Biochemist: The target is a TerB family tellurite resistance protein from Olleya, possibly a single domain of it: MSNSTNLQQQLYQNLGKLFYAIAMSDGVVENSEIEALKKAVHNLWNNSKDAVVMVDAFHWLNDDREYTSEQCFKSFTQFKKANQDLFSEEIKKKIKDTAIAIASSFAKTNKSELLLLAKLEIELNKD

The starting design is an 89-residue minibinder: SDEEKEFYVDRIVKLSGNPKIRKKLKKVLKKINKEIVEVVFVIIEEGGGHLSPSELKAVFKMILKILKHQGPNMEDEIKEIEELEKLLD

Structure prediction before any mutation:
């Protein structure tokens, strides 16, 4: 229960919130979006123990359905603002690539997803 | 509709506040679909009526990634956005 282990786990939990916010932006999480996340965990995040925390957080939110897309996105941005040191350029690139993969897993990215992707890009370019 | 898109295009170009990029920005906005144009407008409105050059560049970087994912039919749009990004540097 060290602080660094706790912060790293919090990072990946908040990434799960972010990716859920994107997938849930139009009110429905499609199976293709779930598969896009799993593929990104394998290809970009190397199926690490930490990446599993991200997927578990996503599934918990999707099963629970208590939190809106907007609430989850806001929670992520608050975490990022409070913990900017955790967001290396490498991590930011993986986050952006994963978000786009989820949003583009359906035939065409919808307006709600485009808006969140634009807000994400702006947030991650604030240092 | 085409009329709604033209409204958003004209508003975005006016609000950009940077005459150096107005012509190119208008050309880009006319080529991309209305839904993307509307997103750009909403982001500017939420920012108090303007985006900094770096914020605008960030938005177009996201759009570029999506267009590249959609395949080769978007080559003209991609080229125009890449040229716009260079003006925002």
């Amino acid at each position: 229960m060290s602080n660094s282990t706790n912060l790293q786990q919090q990072l990946y939990q908040n990434l799960g919130k972010l990716f859920y916010a994107i997938a849930m932006s139009d009110g429905v999480v499609e199976n293709s979006e779930i598969e896009a996340l799993k593929k990104a965990v394998h290809n970009l995040w190397n199926n690490s123990k930490d990446a599993v925390v991200m997927v578990d957080a996503f599934h918990w939110l999707n099963d629970d359905r208590e939190y809106t897309s907007e609430q989850c996105f806001k929670s992520f941005t608050q975490f990022k603002k409070a913990n900017q040191d955790l967001f290396s350029e490498e991590i930011k690139k993986k986050i952006k690539d994963t978000a786009i993969a989820i949003a583009s897993s359906f035939a065409k990215t919808n307006k709600s997803e485009l808006l969140l992707l634009a807000k994400l890009e702006i947030e991650l370019n604030k240092d | 509709s085409d009329e709604e898109k033209e409204f958003y295009v004209d508003r975005i170009v006016k609000l950009s506040g940077n005459p150096k990029i107005r012509k190119k920005l208008k050309k880009v906005l006319k080529k991309i679909n209305k839904e993307i144009v509307e997103v750009v407008f909403v982001i500017i409105e939420e920012g108090g009526g303007h985006l900094s050059p770096s914020e605008l560049k960030a938005v177009f970087k996201m759009i570029l990634k999506i267009l590249k994912h959609q395949g080769p039919n978007m080559e003209d749009e991609i080229k125009e956005i890449e040229e716009l990004e260079k003006l925002l540097d």

What is the site like?

Structural biologist: It is mostly helical. The target's nonpolar Ile100, Leu114, Leu115, Leu117, Ala118 and Ile122 lie among charged residues, including Asp97, Lys111, Lys119 and Glu121. Every residue we discuss numbered below 90 is the binder's. All structures and verdicts on binding are computed predictions, not measurements.

Biochemist: What does V39Y+E55F+M62L do?

Structural biologist: Val39 is in helix 3, Glu55 and Met62 in helix 4. Their contacts are unknown, because the starting design cannot be placed reliably on the target. The mutant underperforms it in silico and is not reliably placed either.

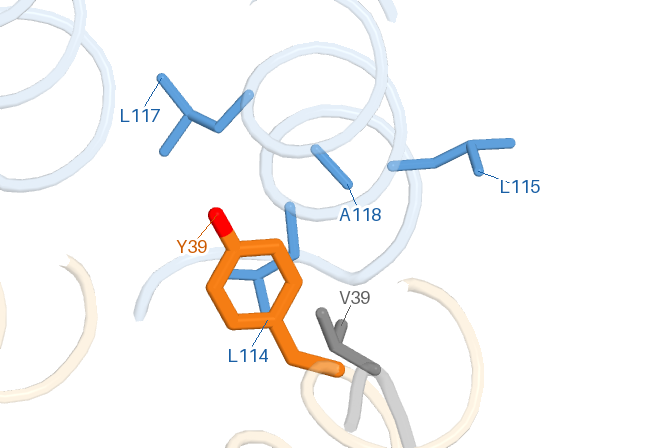
V39Y near target Leu114, Leu115, Leu117 and Ala118, with the old binder overlaid on the new pose (old side chain gray, new orange, target residues blue). Each close-up shows one of several predicted models, with close polar atoms joined by dashes; the description keeps to bonds found in a majority of the models.

Biochemist: And I43E?

Structural biologist: Ile43, in helix 3, has no assignable partners. This mutant is inferior by the score. It trades a hydrophobic side chain for a charge, but its position is too uncertain to supply a reason.

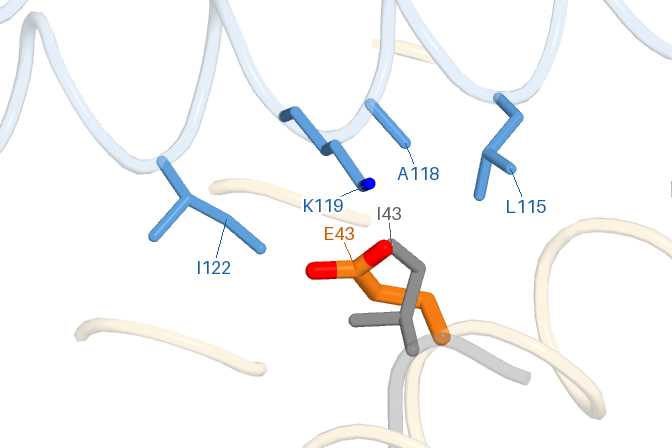
I43E with target Leu115, Ala118, Lys119 and Ile122.

Biochemist: What about V39I+E55R?

Structural biologist: These revisit Val39 and Glu55, whose contacts remain unknown. The pair underperforms the start in silico, again without a trustworthy binding mode.

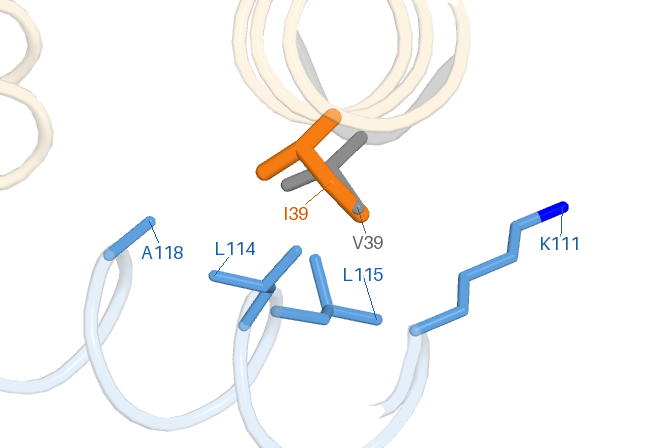
V39I with target Lys111, Leu114, Leu115 and Ala118.

Biochemist: How does E46G+K65Q fare?

Structural biologist: Glu46 in helix 3 and Lys65 in helix 4 also lack defined partners. By the score the mutant is inferior, with no dependable interface to explain why.

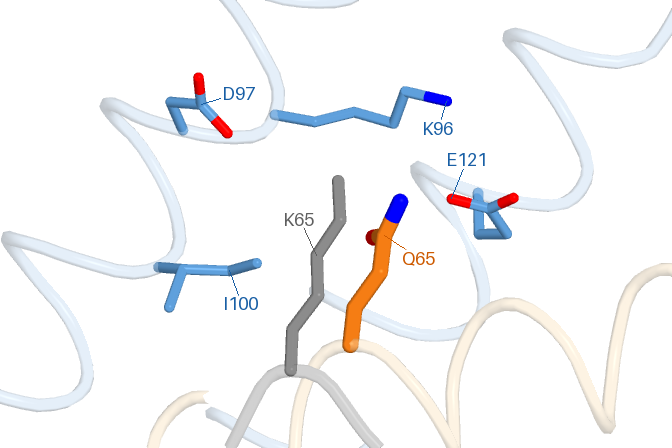
K65Q with target Lys96, Asp97, Ile100 and Glu121.

Biochemist: And E35D?

Structural biologist: It shortens Glu35, a helix 3 acid with unknown contacts. The mutant outperforms the start in silico and becomes the best design so far. A credible pose appears, with Asp35 against target Lys111. The shorter acid may fit better beside that positive side chain.

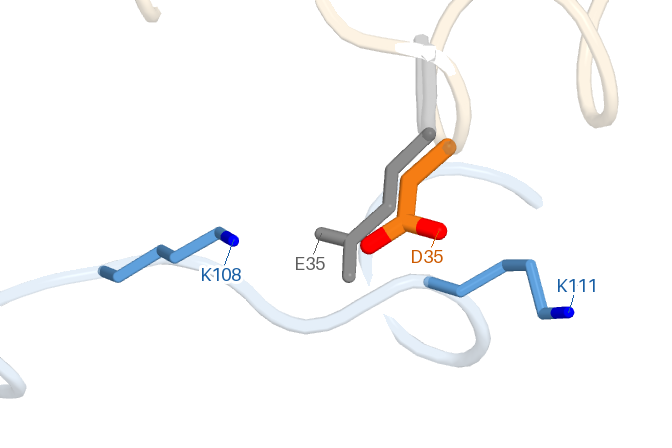
E35D with target Lys108 and Lys111.

Biochemist: What does adding I36Y+Q70K+N73P do?

Structural biologist: Ile36 in helix 3 grazes target Leu114, Gln70 in helix 4 brushes the target loop from Ala107 to Thr109, and loop residue Asn73 has no lasting contact. The mutant is superior by the score, so all three stay. Tyr36 rests against Leu114, and Lys70 hydrogen-bonds to Ala107's backbone. Glu55 gains Ile122, while Ile66 loses Leu114. The larger ring and the hydrogen bond plausibly help, though neither is isolated.

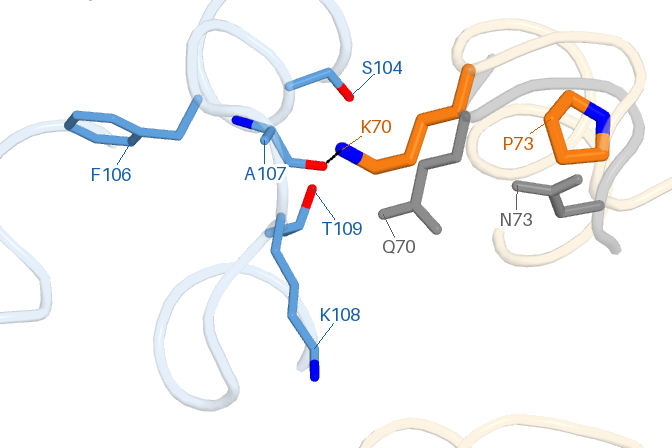
Q70K+N73P with target Ser104 and Phe106 through Thr109.

Biochemist: What happens with I43Y?

Structural biologist: Ile43 now nestles among target Leu115, Ala118 and Ile122. Tyrosine underperforms the best design so far in silico, and the pose becomes uncertain. Its ring is probably too bulky for that nonpolar patch, which would also suit the earlier glutamate poorly.

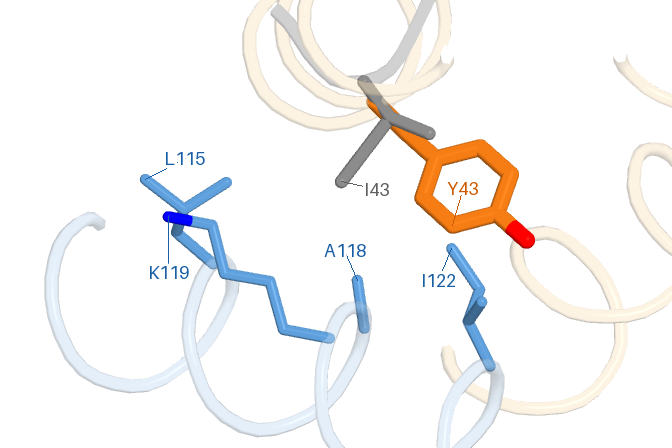
I43Y overlaid on the earlier design's pose, with target Leu115, Ala118, Lys119 and Ile122.

Biochemist: And E46D?

Structural biologist: Glu46 forms a salt bridge with target Lys119. The score is essentially unchanged, and Glu46 stays. The shorter Asp46 hardly reaches Lys119, and Val59 loses Ala118, suggesting that the bridge is not decisive here.

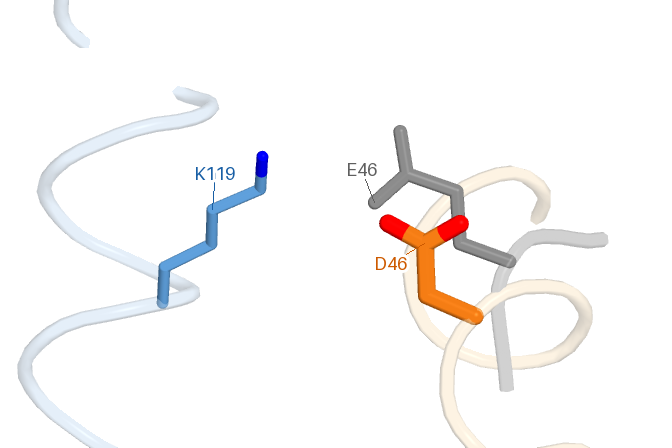
E46D with target Lys119.

Biochemist: What about G17K+G47A+A58G?

Structural biologist: Gly17 in a loop and Gly47 in helix 3 make no persistent contact, while Ala58 in helix 4 leans on target Glu121. This mutant is far superior by the score and becomes the best design so far. Lys17 and Ala47 remain uninvolved at the interface, Gly58 only skims Glu121, and Ile43 gains Lys119. Alanine might stabilize helix 3, or glycine relieve crowding, but the contacts do not explain so large a gain.

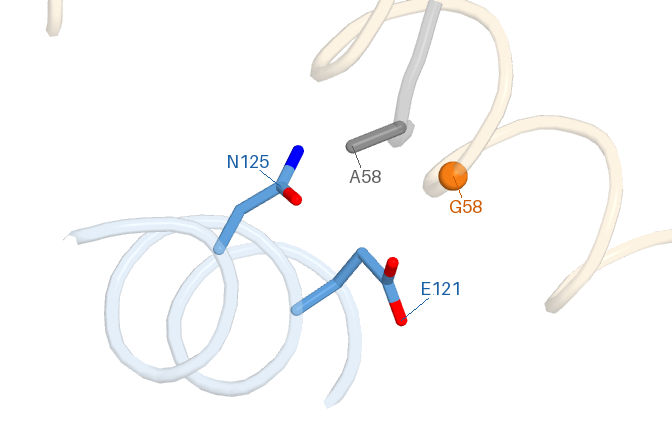
A58G with target Glu121 and Asn125.

Biochemist: How does M62I+I63L do?

Structural biologist: In helix 4, Met62 lies against target Leu117 and Ala118, and Ile63 has no regular target partner. The mutant underperforms by a wide margin in silico. Ile62 meets Ile100, Leu117 and Glu121 but not Ala118, and Ile43 loses Lys119 and Ile122. A branched side chain at 62 may shift the helices, although Leu63 could contribute.

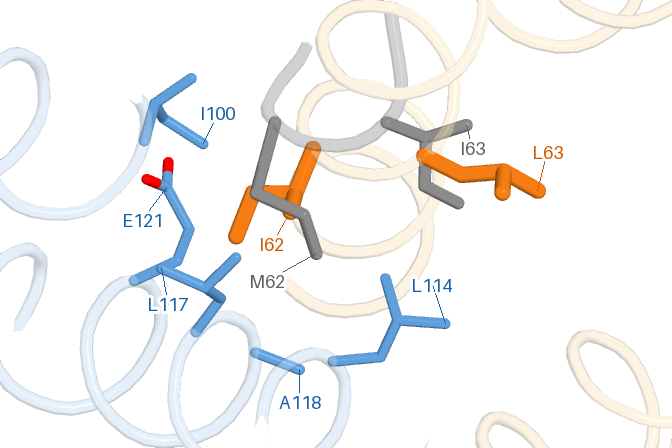
M62I+I63L with target Ile100, Leu117, Ala118 and Glu121.

Biochemist: And Y8E+V42E+I66A?

Structural biologist: Tyr8 in helix 1 has no stable target contact, Val42 in helix 3 touches target Leu115, and Ile66 in helix 4 touches Leu117. By the score this is far inferior, and the binder can no longer be placed with confidence. Putting charge beside one leucine and removing bulk beside another could both hurt, as could a disturbed fold.

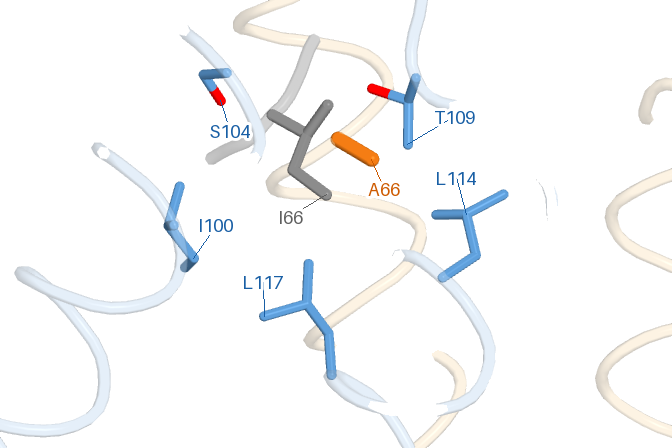
I66A with target Ile100, Leu114 and Leu117.

Biochemist: What does I66A do alone?

Structural biologist: It trims that same partner of Leu117, and it too underperforms heavily in silico. Ala66 only grazes target Ile100 and Leu114. His69 gains Ile100, but Ile43 loses Ile122 and Lys70 loses its bond to Ala107. Hydrophobic bulk at 66 seems to help seat the wider interface.

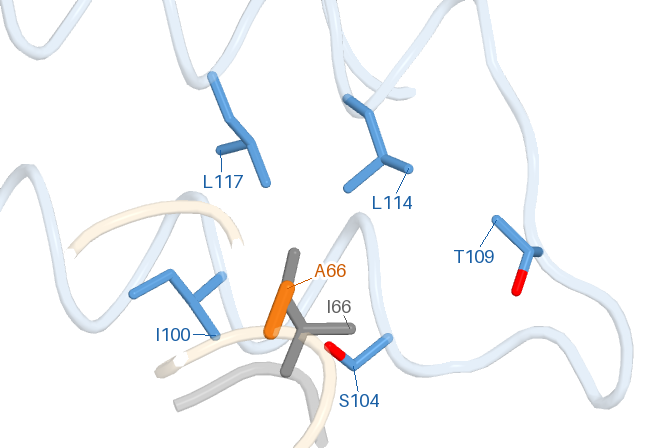
I66A with target Ile100, Ser104, Thr109, Leu114 and Leu117.

Biochemist: What about E55N+H69K?

Structural biologist: Along helix 4, Glu55 contacts target Ile122 and Asn125, and His69 contacts Ser104. The mutant outperforms the best design so far in silico and replaces it. Asn55 keeps Ile122 and hydrogen-bonds to Asn125, while Lys69 lies against Ile100. Ile66 loses Leu117, and Lys70 loses a bond to Phe106's backbone. The amide pairing or lysine's long nonpolar stem may outweigh those losses.

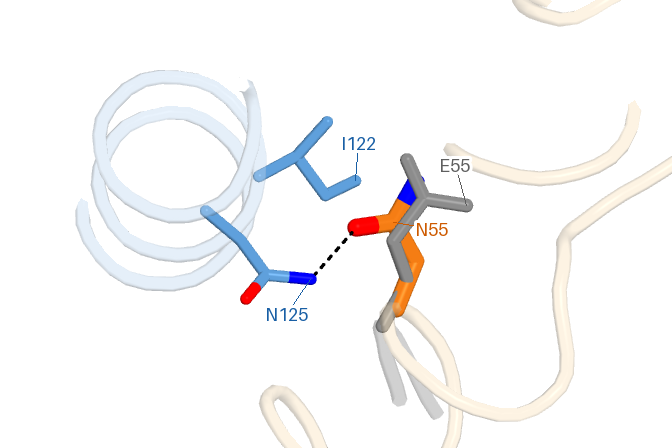
E55N with target Ile122 and Asn125.

Biochemist: And M62I by itself?

Structural biologist: Met62 now spans target Ile100, Leu117 and Ala118. Isoleucine is inferior by the score. It touches Leu117 and Glu121, and although Ile43 gains Leu115, Ser54 and Asn55 lose their hydrogen bonds to Asn125, and Lys65 its salt bridge to Asp97. Flexible methionine probably follows this surface better than a shorter, branched side chain.

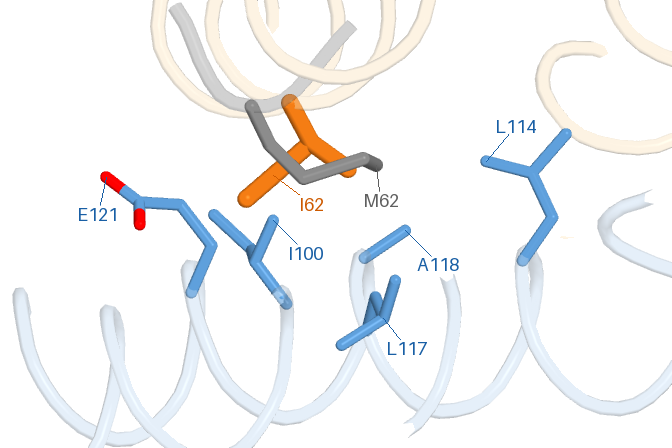
M62I with target Ile100, Leu117, Ala118 and Glu121.

Biochemist: What does G49P do?

Structural biologist: Gly49 sits in the loop between helices 3 and 4, without a consistent target contact. In silico, the mutant underperforms greatly. Pro49 has no partner either, yet both hydrogen bonds to target Asn125 disappear and Asn55 leaves Ile122. Val59 gains Glu121, Lys69 gains Ser104, and Lys70 bonds to Phe106's backbone. Proline's restricted backbone may reshape the turn and displace helix 4.

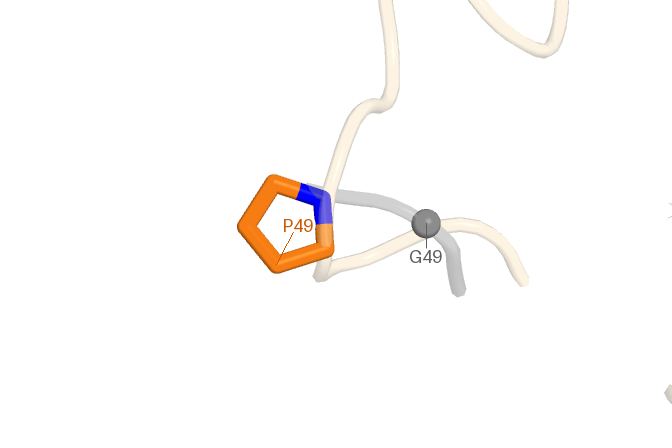
G49P, with the old binder overlaid on the new pose and no target residue near enough to draw.

Biochemist: And E46D+M62I+D76K?

Structural biologist: Glu46 pairs with target Lys119, Met62 covers Ile100, Leu117 and Ala118, and Asp76 in helix 5 has no lasting contact. The combination is far inferior by the score. Asp46 keeps the bridge, Ile62 touches Leu117 and Glu121, and Lys76 finds no partner. Asp35 bridges to Lys111, Val39 gains Lys111 and Ile43 gains Leu115, but Ser54 loses its bond to Asn125. M62I likely accounts for part of the drop; the contacts leave the rest unexplained.

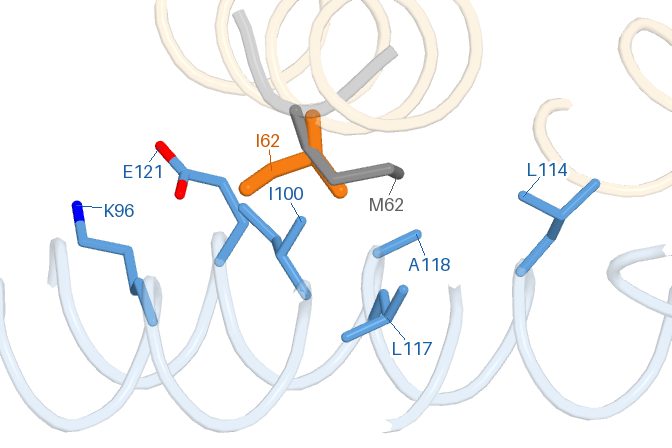
M62I with target Lys96, Ile100, Leu114, Leu117, Ala118 and Glu121.

Biochemist: Which design is best overall?

Structural biologist: The one carrying G17K+E35D+I36Y+G47A+E55N+A58G+H69K+Q70K+N73P. It is far superior to the start by the score, with a confidently predicted interface: SDEEKEFYVDRIVKLSKNPKIRKKLKKVLKKINKDYVEVVFVIIEEAGGHLSPSNLKGVFKMILKILKKKGPPMEDEIKEIEELEKLLD

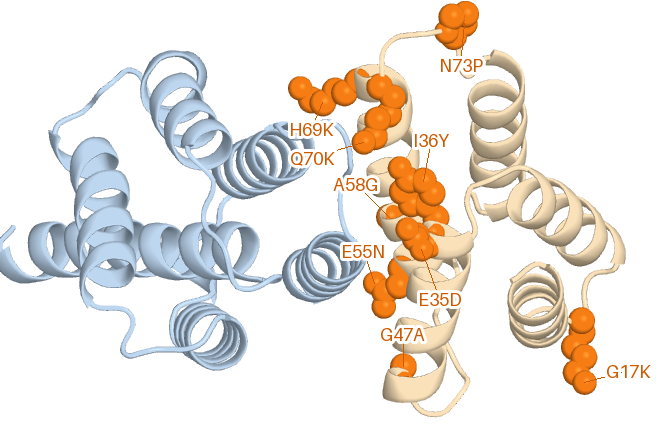
The final complex, with the target pale blue, the binder pale orange and side chains that differ from the start as orange spheres.

Biochemist: So what does this target want from a binder?

Structural biologist: The predictions favor two helices covering its nonpolar patch. Tyr36, Val39 and Val42 cover target Leu114 and Leu115, while Ile43 and Val59 cover Ala118 and Ile122, with Leu51 also on Ile122. Flexible Met62 reaches Ile100, Leu117 and Ala118.

Around that center they favor complementary polar groups: acids at 35 and 38 for Lys111, an acid at 46 for Lys119, and Lys65 for Asp97. Ser54 and Asn55 hydrogen-bond to Asn125, Lys70 bonds to Ala107's backbone, and Lys69 rests on Ile100. Several of these residues arrive in groups, as do Lys17, Ala47 and Gly58, so their individual worth is uncertain.

The predictions disfavor glutamate or tyrosine at 43, isoleucine at 62, shrinking Ile66 to alanine, and proline in place of the loop's Gly49.